Interviewer: How does a small protein grip a site that combines greasy helical side chains, a few polar groups and a strand with backbone hydrogen bonds to offer? The target is a bacterial integron gene cassette protein, and the binder is a 70-residue minibinder.

Target: MKSELVDCTPIQAVETLFSVINFFVTGTVVQHATVRDKLRTGGWFAFWRKDPNSGSAVPIVGFAVGMVSAERFLKYMRFANEKAARLGSRPGDISSWQSRDVSDRDRMNHKTGGAIRCGDGLIFSFSGFSEHEDEAICLFIAQWYDFIDMGALNSILAASNNKMFERYQRESMQSFFP

Starting binder: RRRRVDAPDDEAERLLERIARQFLRFRNRRSGNRDVEIVEEEFVYDEDDDVVILTARYSDGYVFELWLYQ

A model of the two together, with the target as the first chain:
Amino acid sequence: MKSELVDCTPIQAVETLFSVINFFVTGTVVQHATVRDKLRTGGWFAFWRKDPNSGSAVPIVGFAVGMVSAERFLKYMRFANEKAARLGSRPGDISSWQSRDVSDRDRMNHKTGGAIRCGDGLIFSFSGFSEHEDEAICLFIAQWYDFIDMGALNSILAASNNKMFERYQRESMQSFFP
Amino acid sequence: RRRRVDAPDDEAERLLERIARQFLRFRNRRSGNRDVEIVEEEFVYDEDDDVVILTARYSDGYVFELWLYQ
């Protein structure tokens, strides 16, 4: 089934995505983040998708989520876009965790997880927390909108050994059903 | 490479205002600080990336930003 994000305008993408992402991050992720300091209260979300003409992944929108200082702002945006671009360049991979070379250079250059491939050529990417937290945010949103099947979701979680997604599911039920 | 512009159209301006105020309401409820306001709204076009950048600045120094690729 074709997602409504495949053909939408950039403004329509924001209207679809912003409120749920912002509510989830500010309500669940910030309250239960494993890395706590006053500066890690938000991040940057990037939505990329396959351009049907070129076949390449291209950016569609990006926006701040939660509270992001001007000092950290460019870093989160740069990292979220790097994750999305790297994943997009490797069509056989389904996460930016998988889309890294195992060389010491990549590990030393902070090539991280936190982007995922959804169905229909969609890519979600986040930066603002740890790489497992960033990845779990993207998975939660993709599952919320039914943009990722369970097999792909489980493959991403297994590849990175991500424990944060399960925690976020549990904790978000408390936010929605206090 | 970047230049400040007027709002590119009414739809983008309305989007920024709606989201920036929604964002402000979340912050104020969680912090209990009702004195924070939007002090600046800005539209920038980046020729290199063909993107319109919408920025809202708040009186407490925090920022909201949104990139709409053309």

Designer: The starting design lays its first helix across the site and pairs its fourth strand with the target's strand. All structures and changes in binding here are predictions, not measurements.

Interviewer: What does V63->L/L66->H do to that starting binder?

Designer: It is far less likely to bind, by the model, and no reliable placement emerges. On the binder's strand, V63 only grazes the target, but L66 rests against target V14 and F63. A polar histidine probably suits that oily patch poorly, though the substitutions aren't separated.

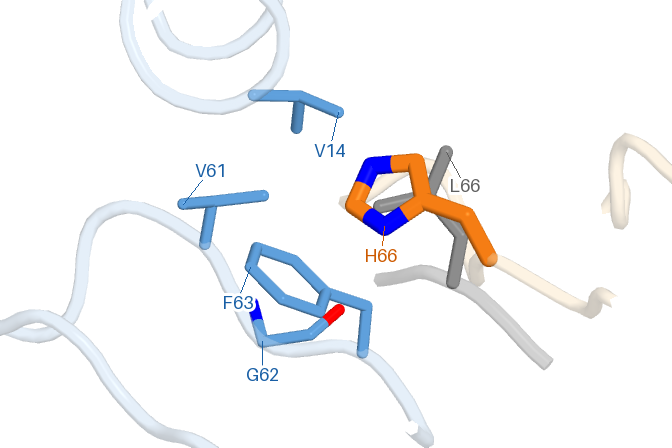
L66->H beside target V14 and F63, with the old side chain gray, the new one orange and target residues blue. Dashes in these pictures mark polar contacts in a single prediction; only those that persist from model to model count as bonds in the text.

Interviewer: And R18->Y/E65->L?

Designer: Predicted affinity is much lower, again without a dependable pose. Tyrosine cannot reproduce the salt bridge from the binder's helical R18 to target E15, and leucine replaces a glutamate lying against target W44 and F73. Either could matter.

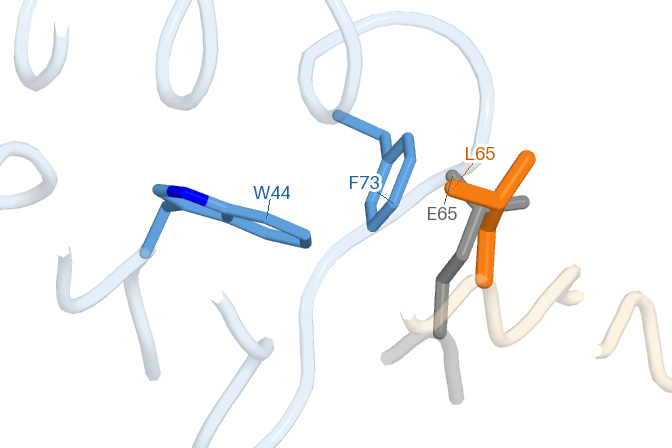
E65->L with target W44 and F73.

Interviewer: How does I19->A/E65->Q fare?

Designer: Predicted affinity increases, making this the running best. Alanine still meets target F18, while glutamine keeps the contacts with target W44 and F73 and the backbone bond to A64. Unchanged partners explain little. Removing a charge beside aromatic rings may help, but neither substitution can claim the credit alone.

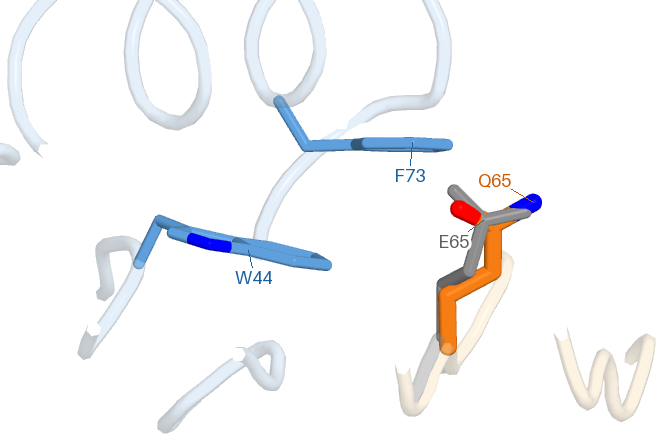
E65->Q with target W44 and F73.

Interviewer: What about R27->V/Y62->A on that background?

Designer: It is predicted to bind far worse, with no trustworthy placement. Binder R27, on the helix, touches target M67, and binder Y62, on the strand, covers target M67, V68 and S69. Both side chains facing that loop shrink together, so the cause is ambiguous.

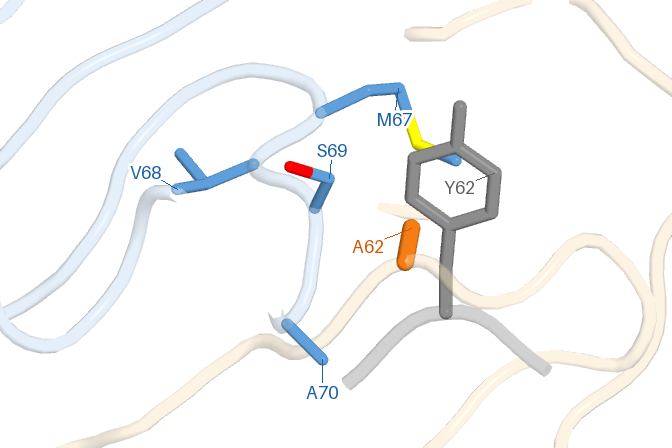
Y62->A near target M67, V68 and S69.

Interviewer: What happens with E11->D/L68->V?

Designer: The modelled interface deteriorates sharply. The shorter aspartate leaves the like charge of target E15 but also loses target I11. On the strand, valine touches target I11 as well as leucine's partner, P10. Lost reach on the helix may contribute, but the contacts hardly explain so large a drop.

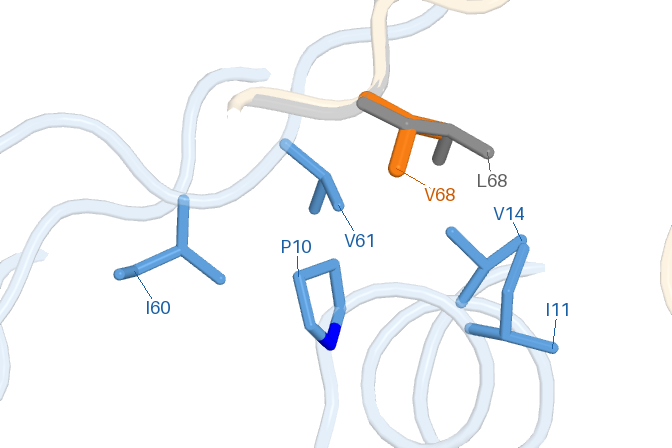
L68->V near target P10 and I11.

Interviewer: And Q22->N by itself?

Designer: Predicted affinity decreases. Asparagine still touches target F18 but loses glutamine's hydrogen bond to target S19, and binder F26 parts from target F23. The same amide on a shorter arm apparently cannot span the gap.

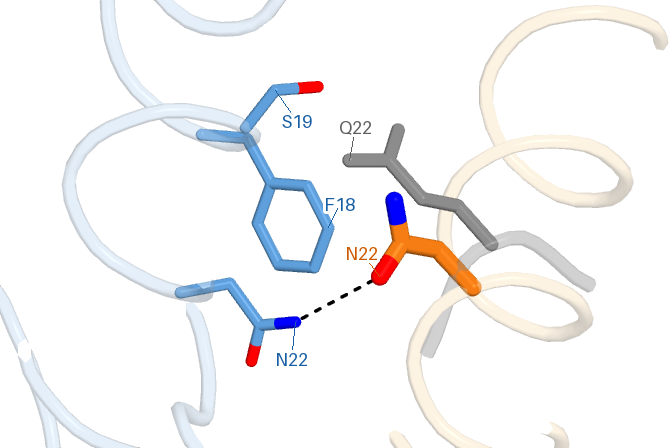
Q22->N with target F18, S19 and N22.

Interviewer: Where does R18->Y/W67->M land?

Designer: It is predicted to bind worse than the running best. Tyrosine trades the salt bridge with target E15 for a hydrogen bond to target S19, which binder Q22 loses. Methionine keeps tryptophan's contacts with target W44 and M77 and the backbone bond to G62, though it offers less surface. Either change could be costly.

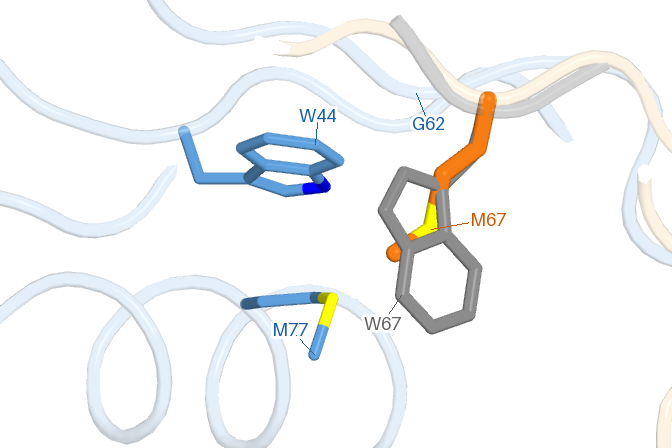
W67->M with target W44, G62 and M77.

Interviewer: What comes of F64->W/Q65->T?

Designer: This variant is less likely to bind, by the model. Tryptophan keeps target F18 and A64, adding a hydrogen bond to the latter's backbone, and threonine retains glutamine's partners. But the binder's helix rearranges its contacts, gaining some while E11 loses target I11 and L15 loses target V14. The larger ring may be nudging it.

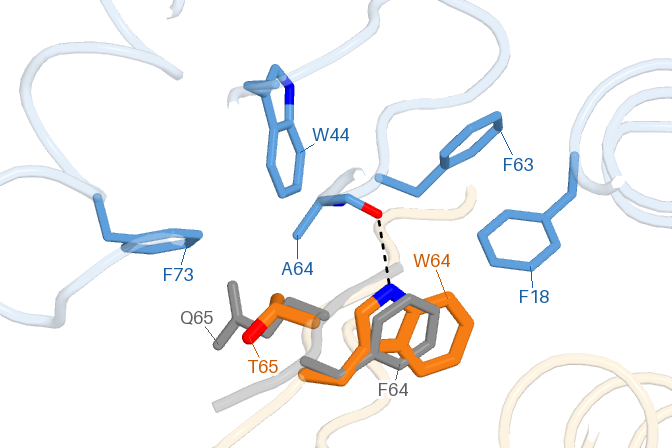
F64->W/Q65->T among target F18, W44, A64 and F73.

Interviewer: What does Y62->D do?

Designer: The modelled interface improves, and this becomes the running best. Aspartate gives up tyrosine's packing against the target loop, only brushing S69 and A70. Meanwhile, binder F23 exchanges target M67 for A64, and binder F26 moves from target F23 to G66 and M67. Removing the ring may let the helix settle against that loop.

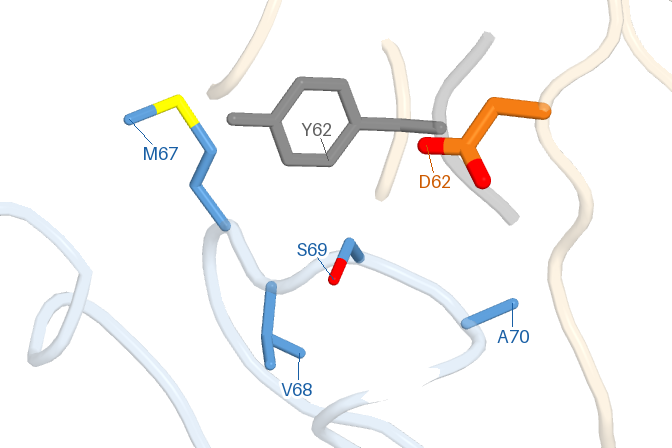
Y62->D beside target M67, V68, S69 and A70.

Interviewer: With that carried forward, how about R27->V/Y69->F?

Designer: Predicted affinity decreases steeply, and the binder sits differently. Valine meets target F18, whereas arginine met M67, and binder E11 and L15 both leave target I11. At the strand's end, phenylalanine keeps target P59 and the backbone bond to I60 but loses V61. This pair cannot show which substitution drives the move.

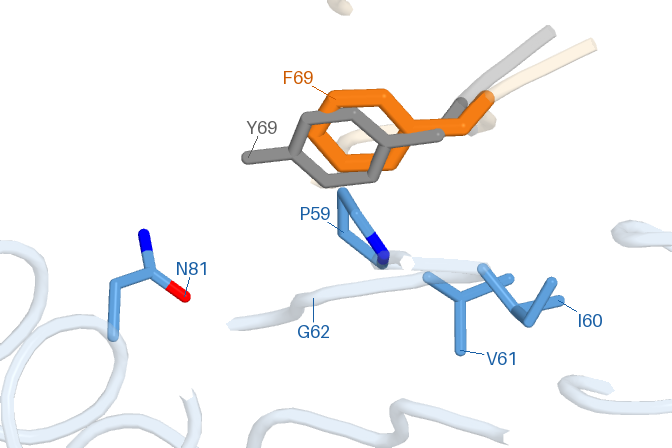
Y69->F with target P59, I60 and V61.

Interviewer: And R34->P, in a binder loop?

Designer: Predicted affinity is far lower. Neither residue makes lasting contact with the target, yet the binder moves, and its E11 and L15 come away from target I11. Proline restricts the backbone and lacks an amide hydrogen, so it may reshape the loop following the helix.

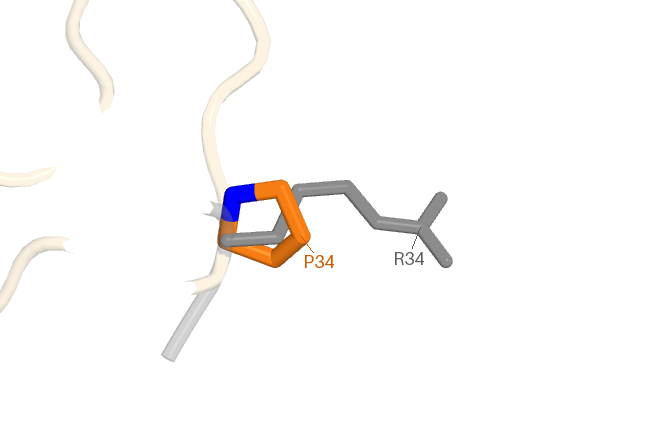
R34->P, with no target residue near enough to draw.

Interviewer: What about R27->V alone?

Designer: The variant is much less likely to bind, by the model. The binder again repositions, with valine against target F18 instead of M67 and the helix's early residues off target I11. This substitution thus suffices for a large loss and could account for both earlier variants containing it. Arginine's long side chain may hold the helix in register, and beta-branched valine also suits helices less well.

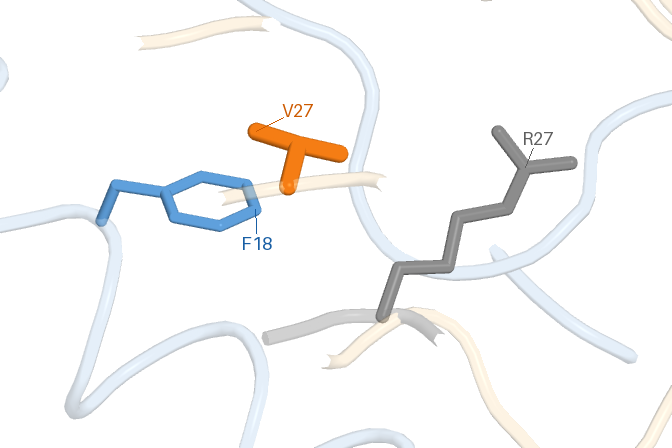
R27->V with target F18, the old binder laid onto the new pose.

Interviewer: How does R18->Y/A19->I compare?

Designer: It is predicted to bind much worse. Tyrosine again forfeits the salt bridge to target E15 and takes target S19 from binder Q22. The restored isoleucine touches target F18, as does tyrosine, while binder F64 loses it, which suggests crowding. Every variant with this tyrosine falls behind, although it never appears alone.

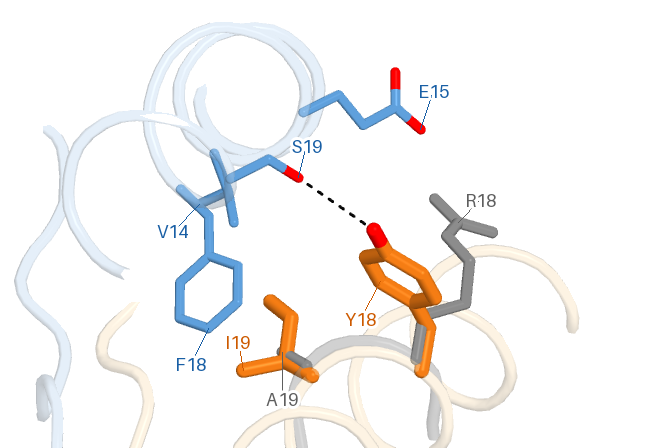
R18->Y/A19->I with target E15, F18 and S19.

Interviewer: And Q65->V/Y69->F?

Designer: The modelled interface deteriorates greatly. Both strand positions keep their partners and backbone bonds, and valine even adds target W44. Elsewhere, binder F23 loses target A64 and binder R30 loses target M67. Both substitutions remove polar groups, but the local contacts don't explain the result.

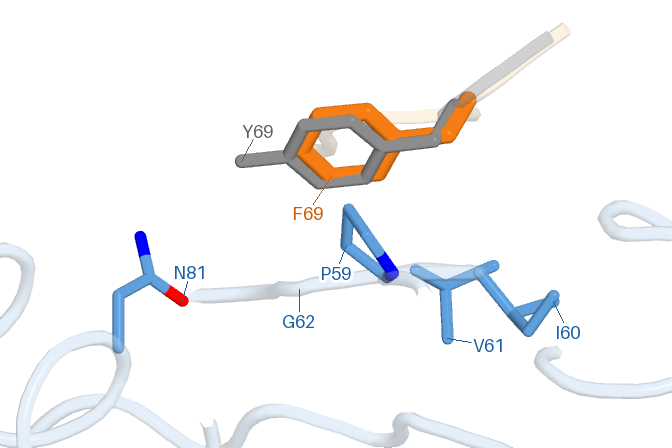
Y69->F beside target P59, I60 and V61.

Interviewer: What is the effect of F23->Y/R27->L on the binder's helix?

Designer: Predicted affinity decreases substantially. Phenylalanine nestles against target A64, V65, G66 and V68. Tyrosine instead lies against target G66 and M67 and hydrogen-bonds to the V68 backbone, so its hydroxyl may pull the ring out of place. Leucine still touches target M67, but binder R30 loses it, and binder L66 loses target V14. The blame cannot be divided.

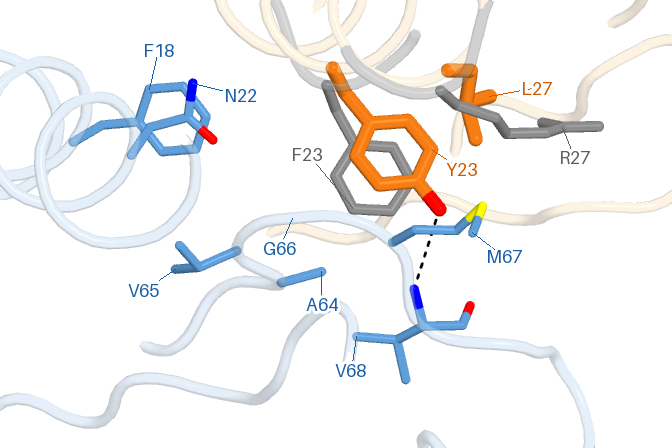
F23->Y/R27->L with target A64, G66, M67 and V68.

Interviewer: What does D60->S give?

Designer: It is predicted to bind far worse. This binder loop aspartate has no persistent target partner, and serine only skims target M67. Yet binder F23 leaves target A64, and binder F26 leaves target G66 and M67, undoing contacts that arrived with Y62->D. The aspartate may support the binder's own shape.

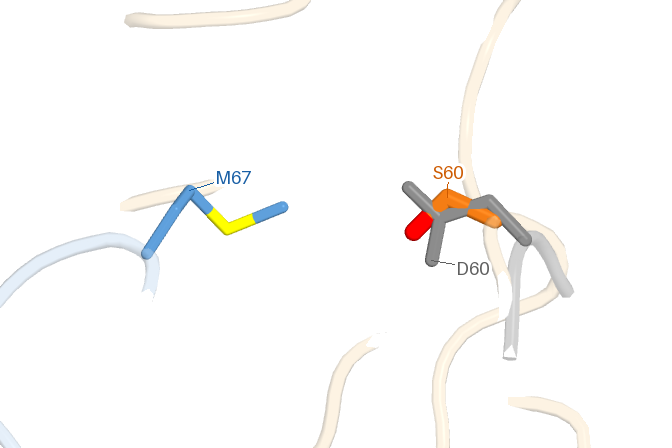
D60->S near target M67, the old binder laid onto the new pose.

Interviewer: And L68->I/Y69->F?

Designer: Predicted affinity is considerably lower. Isoleucine still touches target P10, phenylalanine keeps target P59, I60 and V61, and binder F23 gains target M67. The contacts offer no explanation. Altered branching or the missing hydroxyl could matter, but neither is tested separately.

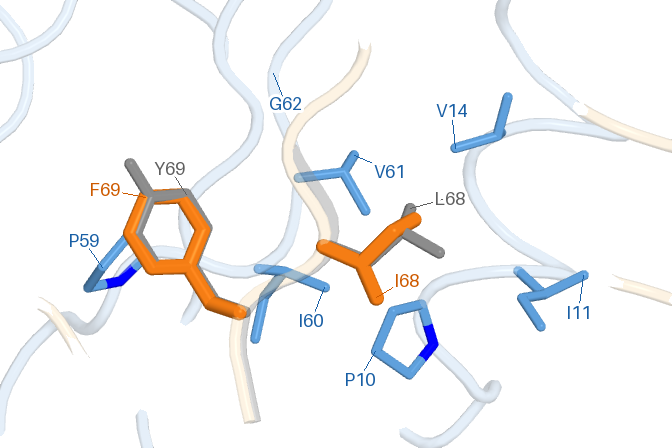
L68->I/Y69->F with target P10, P59, I60 and V61.

Interviewer: Which design comes out best overall?

Designer: The one carrying I19->A/Y62->D/E65->Q. It has a confidently modelled interface and is predicted to bind far better than the start.

Final binder: RRRRVDAPDDEAERLLERAARQFLRFRNRRSGNRDVEIVEEEFVYDEDDDVVILTARYSDGDVFQLWLYQ

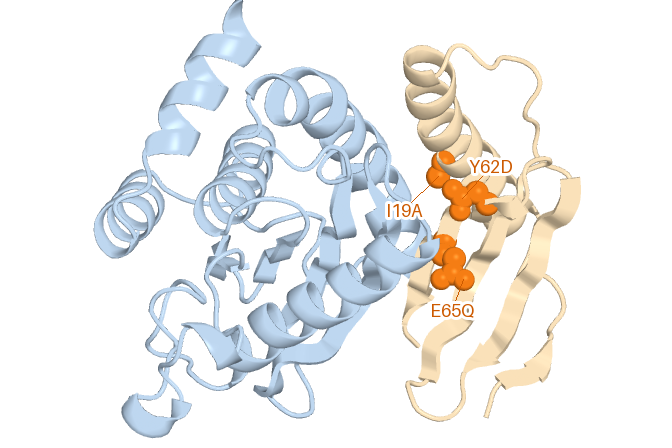
The whole final complex, with the target pale blue, the binder pale orange and side chains that differ from the start as orange spheres.

Interviewer: So what does this target want from a binder?

Designer: The predictions favor a strand whose positions 65, 67 and 69 make backbone bonds to target A64, G62 and I60. Its F64, L66, W67, L68 and Y69 cover the nonpolar surface, with neutral Q65 beside target F73. Those preferences are tentative, since their replacements all come in pairs.

On the binder's helix, the favored arrangement has L15 against target I11 and V14, small A19 against target F18, and F23 and F26 along the target's strand and loop. Long polar side chains complete it: R18 for target E15, Q22 for target S19 and R27 for target M67.

Single substitutions give the clearest guidance. They favor aspartate over tyrosine at binder position 62, and argue against shortening Q22, putting valine at 27, proline at 34 or serine at 60. Loop residues deserve care even when they hardly meet the target, and an extra hydrogen bond or greasy contact is no guarantee of higher predicted affinity.